The target is the cell-division protein ZapC C-terminal domain-containing protein from Pasteurellaceae.

Target sequence: MNGFFYWTYDNTADCLMLCSETTNRKIRTALQGSMLNPSAYAATECEADEFIFYTQIEELIEHCDLIMPQQRELLAYTAVAARTFLLPTQPKSWFFETTESDGPHAAQPYPYLVQTRLKQTQQVISLLSFAGDDTVADCLLLEEELNLPGLQLKFGQPLRIFVNRLQYLAAADYASEPYWQQQSA

Starting minibinder sequence: DDADERAELIFALLVYAFRALRALGGLSDEEAMELLRFYARKLFDDDDDDDDDDDDDEELDEFVDSAYQFLLREMPHAGSLRELKRDFMRYVER

Predicted starting complex, target first:
């Protein structure tokens, strides 16, 4: 290996991990072996643009009240790894309501925060979208869990979903109180 | 513009290095700067055929070193990454 950081699959923990060659320490992702494409099983050097995407994720989520501080790194590393190593699957969208507004909005650059709604219960499900195209988004779950027939996910685990099931989260739903509001008093 | 894009890419890389140091541990400041130079070179010198100009590599290394020192001074006092990024972009806009 010729770099400082590598992705490696850990059989004992059953997850993809970011590993430092210099310290032998590892950072977990939420990606289990069943979620990974075959390239994840060879040790793979991190690319510099992966670190840039990591920082974009952190900037997006640092003020998001839906994400606890101790979950931010897991989510960011998982999103970075998922761009490269996620096994492509068919979207599992039939559980979720179609949006009634202007339809799909796939033109915004990744990453972004979205929500969808379960047809059966009307529960709102928050997601981080990290990749996709005009029709399909690759997302990570921002809820503690999602348990549906044939779909059982924990926080940070991937869900592929049609864009027409998604609605952008309003800034007020995840923004911390901004510094200028604190100064108006 | 291209200079602003380059500076934003370096900022993103440096933030990752600071996060990685906390999560993985064990790197000195010198080791962290070496890591940053390594990945910055991979990011911008990805083409192996254009020029063997050492001046370009030295300029990038100097920029990375300066940016790292900026982050050492400013990150403990920043309220957010967005605020820190704004200050960084002003710092490099000379």
């Amino acid at each position: 290996m010729n770099g400082f950081f590598y992705w490696t699959y850990d059989n004992t923990a059953d997850c993809l991990m970011l590993c430092s060659e210099t310290t032998n320490r590892k950072i977990r992702t939420a990606l289990q072996g069943s979620m990974l494409n075959p390239s994840a099983y060879a040790a793979t050097e991190c690319e510099a643009d992966e670190f840039i995407f990591y920082t974009q994720i952190e900037e997006l989520i640092e003020h998001c009240d839906l994400i606890m501080p101790q979950q931010r790194e897991l989510l960011a590393y998982t999103a970075v790894a998922a761009r490269t190593f996620l096994l492509p699957t068919q979207p599992k969208s039939w559980f979720f309501e179609t949006t009634e507004s202007d339809g799909p909005h796939a033109a915004q650059p990744y990453p972004y925060l979205v929500q969808t709604r379960l047809k059966q219960t009307q529960q709102v499900i928050s997601l981080l979208s990290f990749a996709g195209d005009d029709t399909v988004a690759d997302c990570l779950l921002l809820e503690e869990e999602l348990n549906l027939p044939g779909l059982q996910l924990k926080f940070g685990q991937p869900l592929r979903i049609f864009v027409n099931r998604l609605q952008y989260l309003a800034a007020a739903d995840y923004a911390s109180e901004p510094y200028w509001q604190q100064q108006s008093a | 513009d291209d200079a602003d894009e380059r500076a934003e890419l370096i900022f993103a890389l440096l933030v990752y290095a600071f996060r990685a140091l906390r999560a993985l541990g064990g790197l000195s400041d010198e080791e962290a700067m070496e890591l940053l130079r390594f990945y910055a070179r991979k990011l911008f010198d990805d083409d192996d055929d254009d020029d063997d100009d050492d001046d370009d590599d030295e300029e990038l290394d100097e920029f990375v070193d300066s940016a790292y020192q900026f982050l050492l001074r400013e990150m403990p006092h920043a309220g957010s990454l967005r605020e820190l990024k704004r200050d960084f972009m002003r710092y490099v806009e000379r």

Every structure here is computed, and every binding outcome is inferred from those structures without measurement.

## Candidate 1

The starting design is the first reference, the design to beat. Its first helix receives F11->Y, which grazes target E59, and A23->G, which rests against target I27. The variant's affinity probably sinks below the reference. Y11 remains peripheral, G23 only brushes target R25, and binder K85 loses its salt bridge to target E59. Glycine may cost both packing and helix stability.

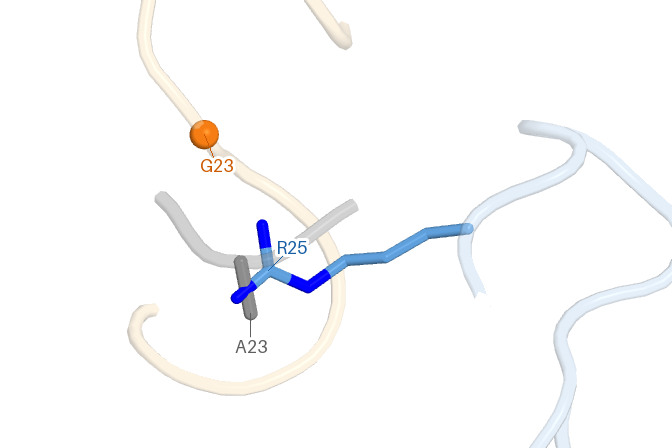
A23->G near target R25, with the old binder overlaid on the new pose: old side chain gray, new orange, target residues blue. Throughout, dashed lines are the polar contacts of just the one model drawn; only those that persist from model to model count as bonds in the text.

## Candidate 2

L24->F changes a first-helix residue touching target F5 and R25 through I27; L35->F changes a second-helix residue touching target F4 and F5. The pair is likely beneficial for binding and is carried forward. F24 adds target L18 and S20, while F35 reaches target F51. The larger rings plausibly fill this hydrophobic surface better, though neither is tested alone.

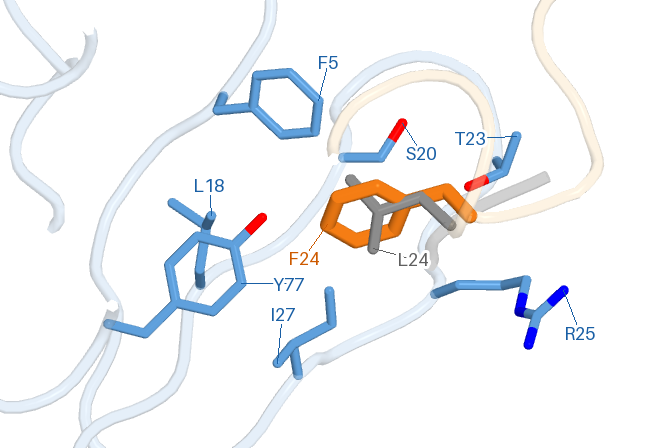
L24->F among target F5, L18, S20, R25 and I27.

## Candidate 3

Next come L9->I, against target I52; G25->S, skimming target R25; and fourth-helix L81->A, against target E58, E59 and E62. These presumably make the binder far inferior to the reference. I9 keeps its contact and S25 stays marginal, but A81 packs only against E59. Lost coverage of the glutamates' carbon stems may contribute.

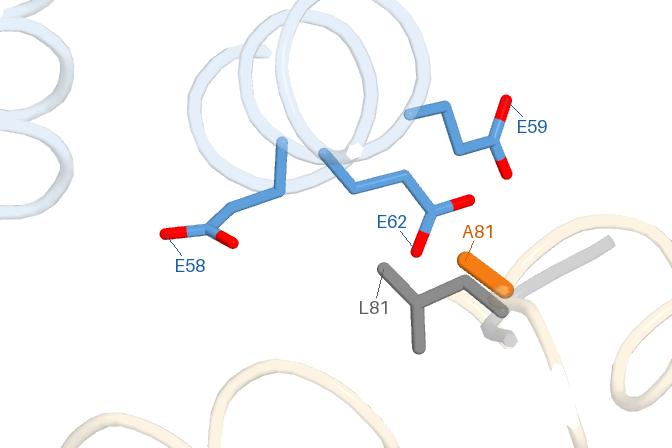
L81->A beside target E58, E59 and E62.

## Candidate 4

This candidate combines L13->G, over target F51 and I52; K42->R, salt-bridged to target E47; and R86->A, which lacks a steady contact. Modelled in complex, it seems a much weaker binder. R42 switches to target E45, and G13 hardly reaches F51. Removing a hydrophobic side chain from the interface is the likeliest cost.

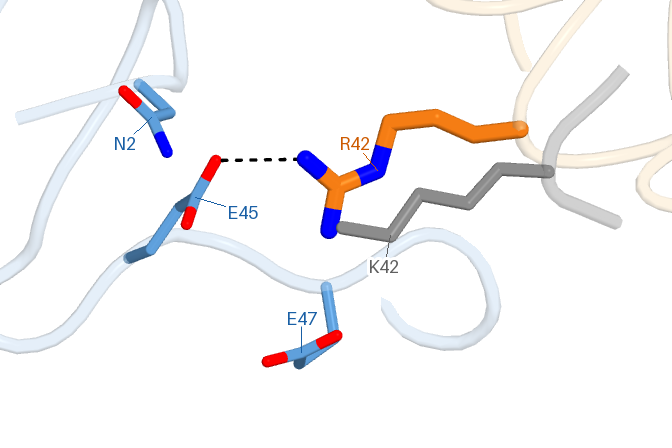
K42->R with target E45 and E47.

## Candidate 5

A12->G alters a residue lying against target I52 and T55, and F38->H one touching target N2. All told, the variant is predicted to bind more strongly and becomes the reference. G12 keeps its backbone hydrogen bond to T55, while H38 meets target F4 and hydrogen-bonds to target E45. Glycine may allow a closer approach, and histidine suits a mixed aromatic and acidic patch.

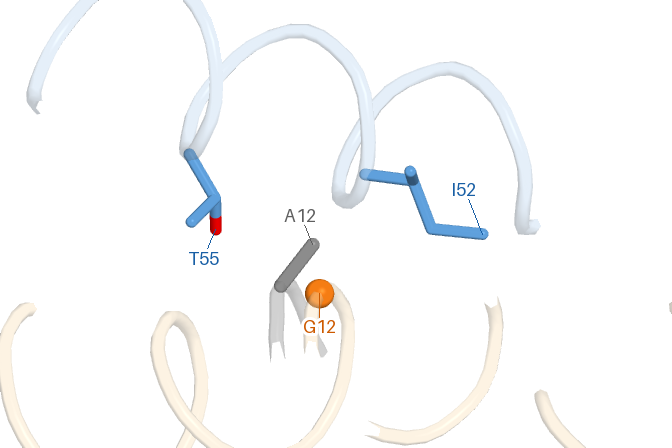
A12->G facing target I52 and T55.

## Candidate 6

Y16->I replaces a ring that contacts target F51, Y54 and Y77 and hydrogen-bonds to Y77. A20->I enlarges a residue just within reach of Y77. For binding, the pair is predicted to be very harmful. I20 meets target F5 and Y77, but I16 loses Y77 altogether. A branched aliphatic chain probably fits this aromatic cluster poorly.

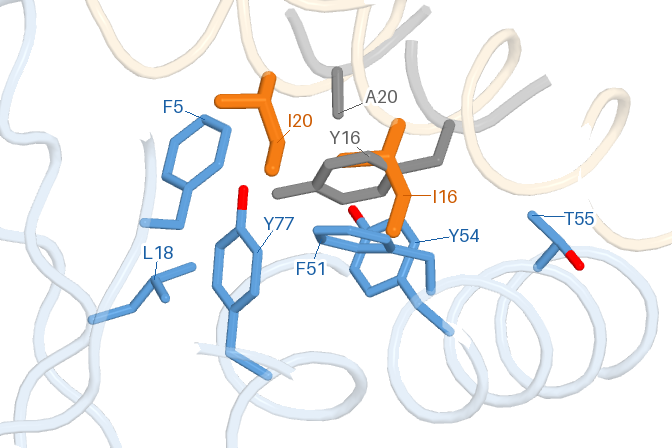
Y16->I and A20->I among target F5, F51, Y54 and Y77.

## Candidate 7

The mutations are R19->K, salt-bridged to target E58 and E62; H38->M, contacting target F4 and E45; and L43->Y, against target A48 and I52. Affinity probably falls far below the reference. The model finds no reliable placement, so contacts cannot explain the loss.

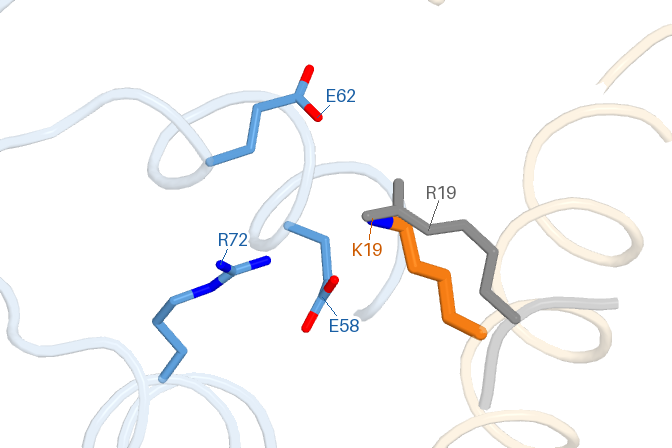
R19->K overlaid on the earlier pose, near target E58 and E62.

## Candidate 8

L13->T changes a leucine covering target A48, F51 and I52, and F24->Y a ring now touching target E73. The pair is likely highly detrimental to binding. No dependable pose emerges. A short, polar threonine may suit leucine's hydrophobic patch poorly, but Y24 could also contribute.

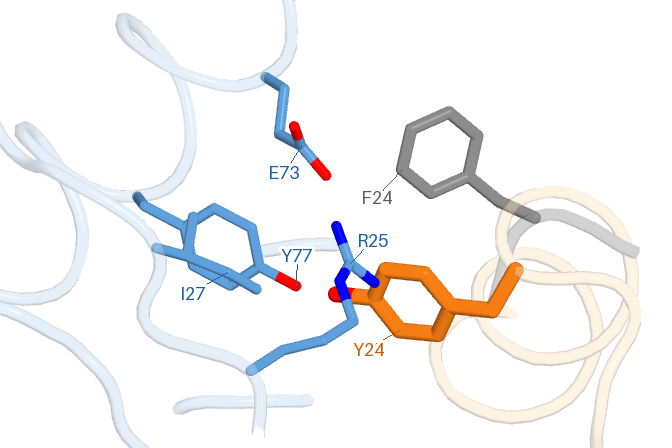
F24->Y overlaid on the earlier pose, near target R25, I27, E73 and Y77.

## Candidate 9

V15->T sits against target T55, and L27->Y, in a binder loop, against target T23. They presumably leave binding on par with the reference, which stays. T15, similar in shape to valine, keeps its contact. Y27 adds target F5 and hydrogen bonds to target S20 and T23, so extra contacts need not improve predicted affinity.

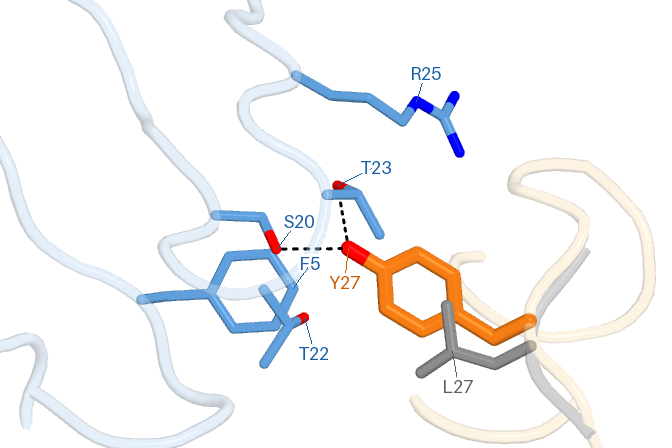
L27->Y with target F5, S20 and T23.

## Candidate 10

Y16->L, in the target's aromatic cluster, accompanies Y39->H. Binder Y39 touches target F4, E47, A48 and F51, and hydrogen-bonds to E45 and the F5 backbone. The modelled variant appears to bind far more weakly. L16 loses target Y77, and H39 makes only glancing contacts. Either loss could matter.

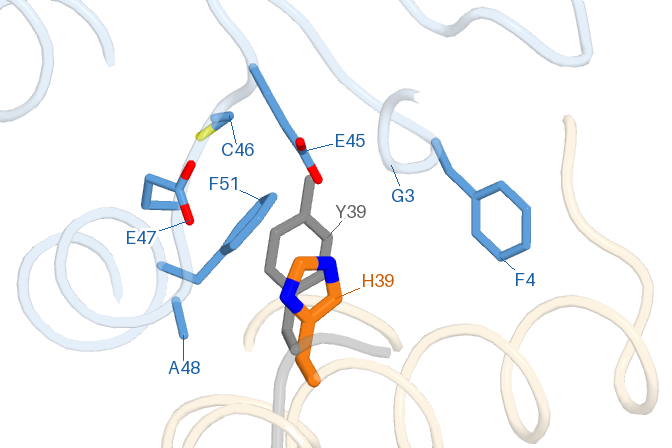
Y39->H near target G3, E45, C46 and A48.

## Candidate 11

L27->Y returns at the loop position touching target T23, now with F35->H, whose ring contacts target F5 and F51. Overall, weaker binding is predicted. Y27 again hydrogen-bonds to target S20, while H35 loses F51. Since L27->Y seemed tolerated earlier, the smaller, more polar histidine is the likelier cause.

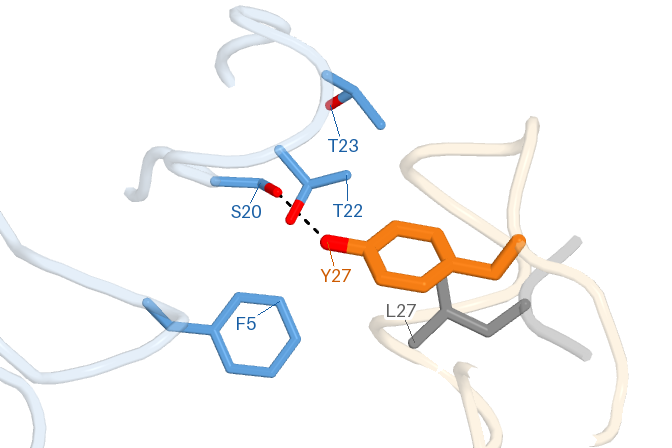
L27->Y beside target S20, T22 and T23.

## Candidate 12

L13->Y enlarges the residue over target A48, F51 and I52, and E34->K reverses a charge beside target F4. The predicted effect on binding is severely harmful. The binder's placement becomes uncertain. Tyrosine may crowd the space leucine fills, though no contacts confirm this.

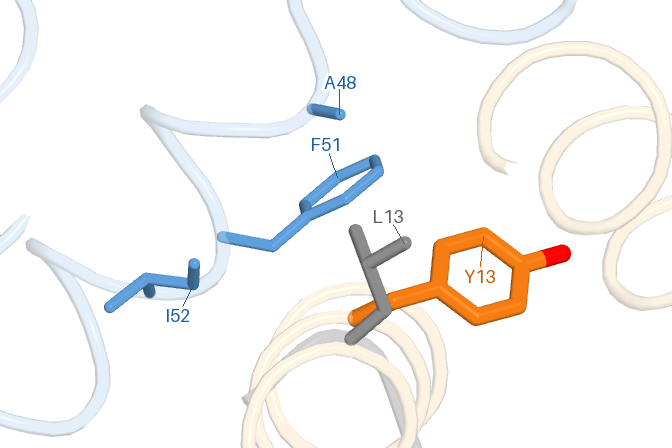
L13->Y with target A48, F51 and I52.

## Candidate 13

E34->K, beside target F4, now joins F35->Y, against target F5 and F51. Affinity probably drops below the reference. K34 scarcely reaches F4, and Y35 trades its old partners for F4 and a hydrogen bond to target T22. As with histidine, a polar ring may be drawn away from F51.

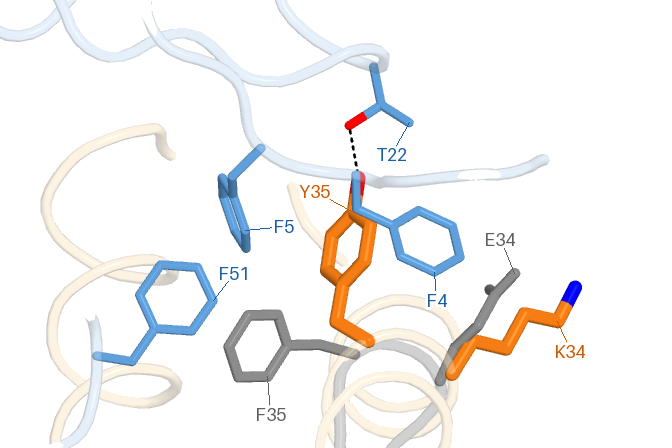
F35->Y and E34->K near target F4, F5, T22 and F51.

## Candidate 14

Y16->F removes the hydroxyl bonded to target Y77, while Y39->H again shortens the residue spanning target F4, A48 and F51. The pair is likely neutral for binding, and the reference stays. The pose shifts: F16 contacts target F5, F51, Y54 and Y77, and H39 meets F51 and the target G3 backbone. Only position 16 distinguishes this from candidate 10, suggesting that the ring matters more than its hydroxyl.

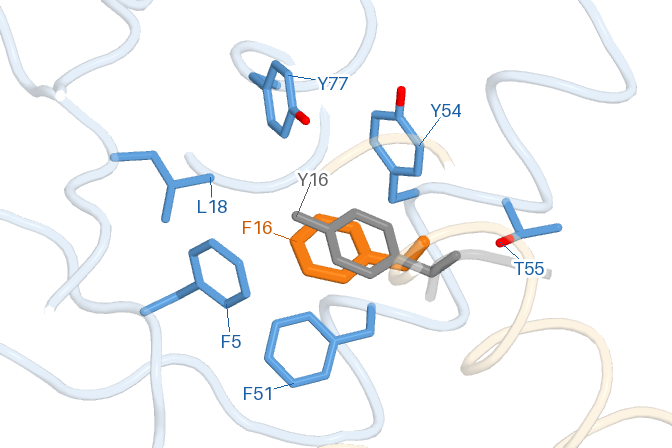
Y16->F among target F5, F51, Y54 and Y77.

## Candidate 15

Y16->D puts an acid among target F51, Y54 and Y77, and L81->F enlarges the residue against target E59 and E62. The result is presumably a far poorer binder than the reference. No trustworthy complex is predicted. Burying a charge among aromatic rings is probably costly, although F81 may share responsibility.

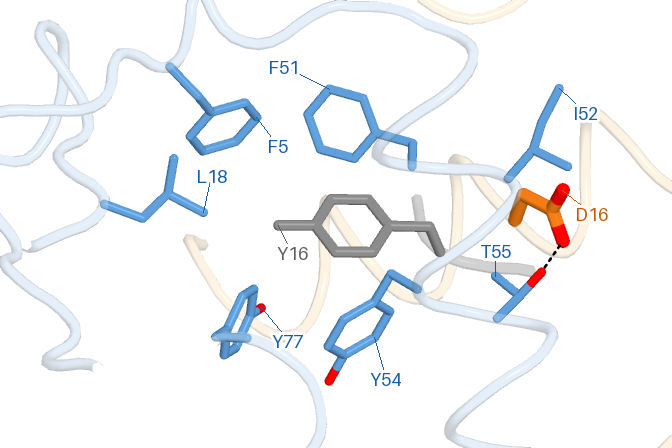
Y16->D with target F51, Y54 and Y77.

## Candidate 16

E8->N and K85->R change residues without steady target contacts, while L9->K changes one against target I52. In the modelled complex, the variant seems a stronger binder, and it becomes the reference. N8 stays uninvolved, K9 still contacts I52, and R85 forms a salt bridge with target E59. That bridge and a less negative binder plausibly suit this acidic surface.

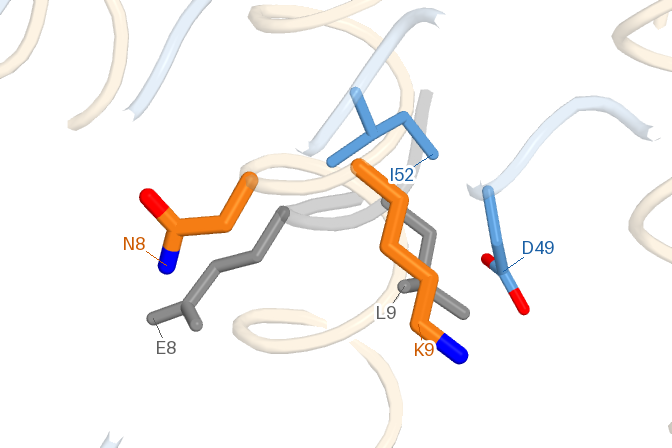
L9->K and E8->N near target D49 and I52.

## Candidate 17

L13->F alters the contact with target A48, F51 and I52; Y16->V, that with target F51, Y54 and Y77; and F35->L, that with target F5 and F51. Taken together, they are predicted to weaken binding greatly. No reliable pose remains to interpret, but losing both rings while enlarging position 13 fits the earlier setbacks.

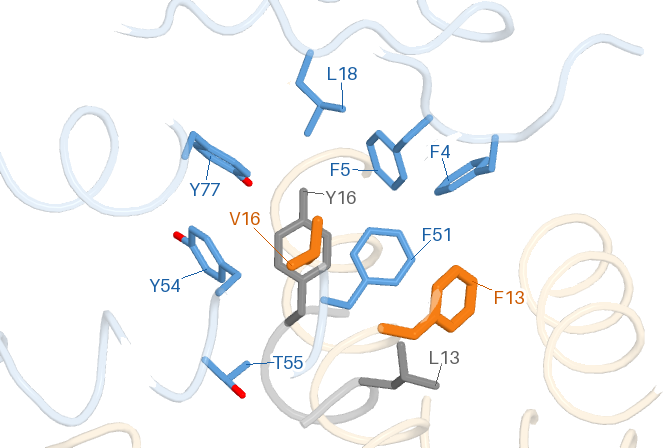
Y16->V and L13->F near target F5, F51, Y54 and Y77.

## What the target wants

Candidate 16 is the overall best, with a confidently modelled interface and far better predicted binding than the start. It carries E8->N, L9->K, A12->G, L24->F, L35->F, F38->H and K85->R.

Final sequence: DDADERANKIFGLLVYAFRALRAFGGLSDEEAMEFLRHYARKLFDDDDDDDDDDDDDEELDEFVDSAYQFLLREMPHAGSLRELRRDFMRYVER

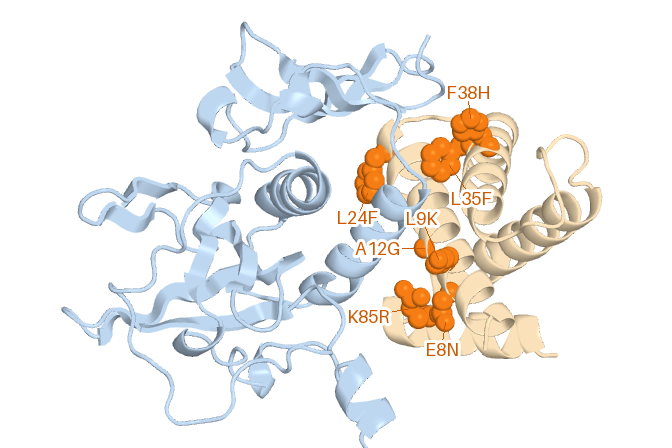
The final complex, with the target pale blue, the binder pale orange and side chains changed from the start as orange spheres.

The predictions favor a hydrophobic center: binder L13 over target A48, F51 and I52, tyrosine or phenylalanine at 16 against target F51, Y54 and Y77, and F35 against target F5 and F51. Binder G12 lies close to target T55, and L81 covers the glutamates E58, E59 and E62. F24 arrived with F35, but retains only a backbone hydrogen bond to target R25.

Around this center, the predictions favor partners for the target's acids: binder H38 and Y39 for E45, K42 for E47, R19 for E58 and R85 for E59. Binder positions 15 and 27 appear tolerant, as does 39 when paired with F16.

They disfavor shrinking or enlarging L13, removing the ring at 16, and making 35 polar. Because mutations always came in groups, these preferences remain inferences, best supported at position 16.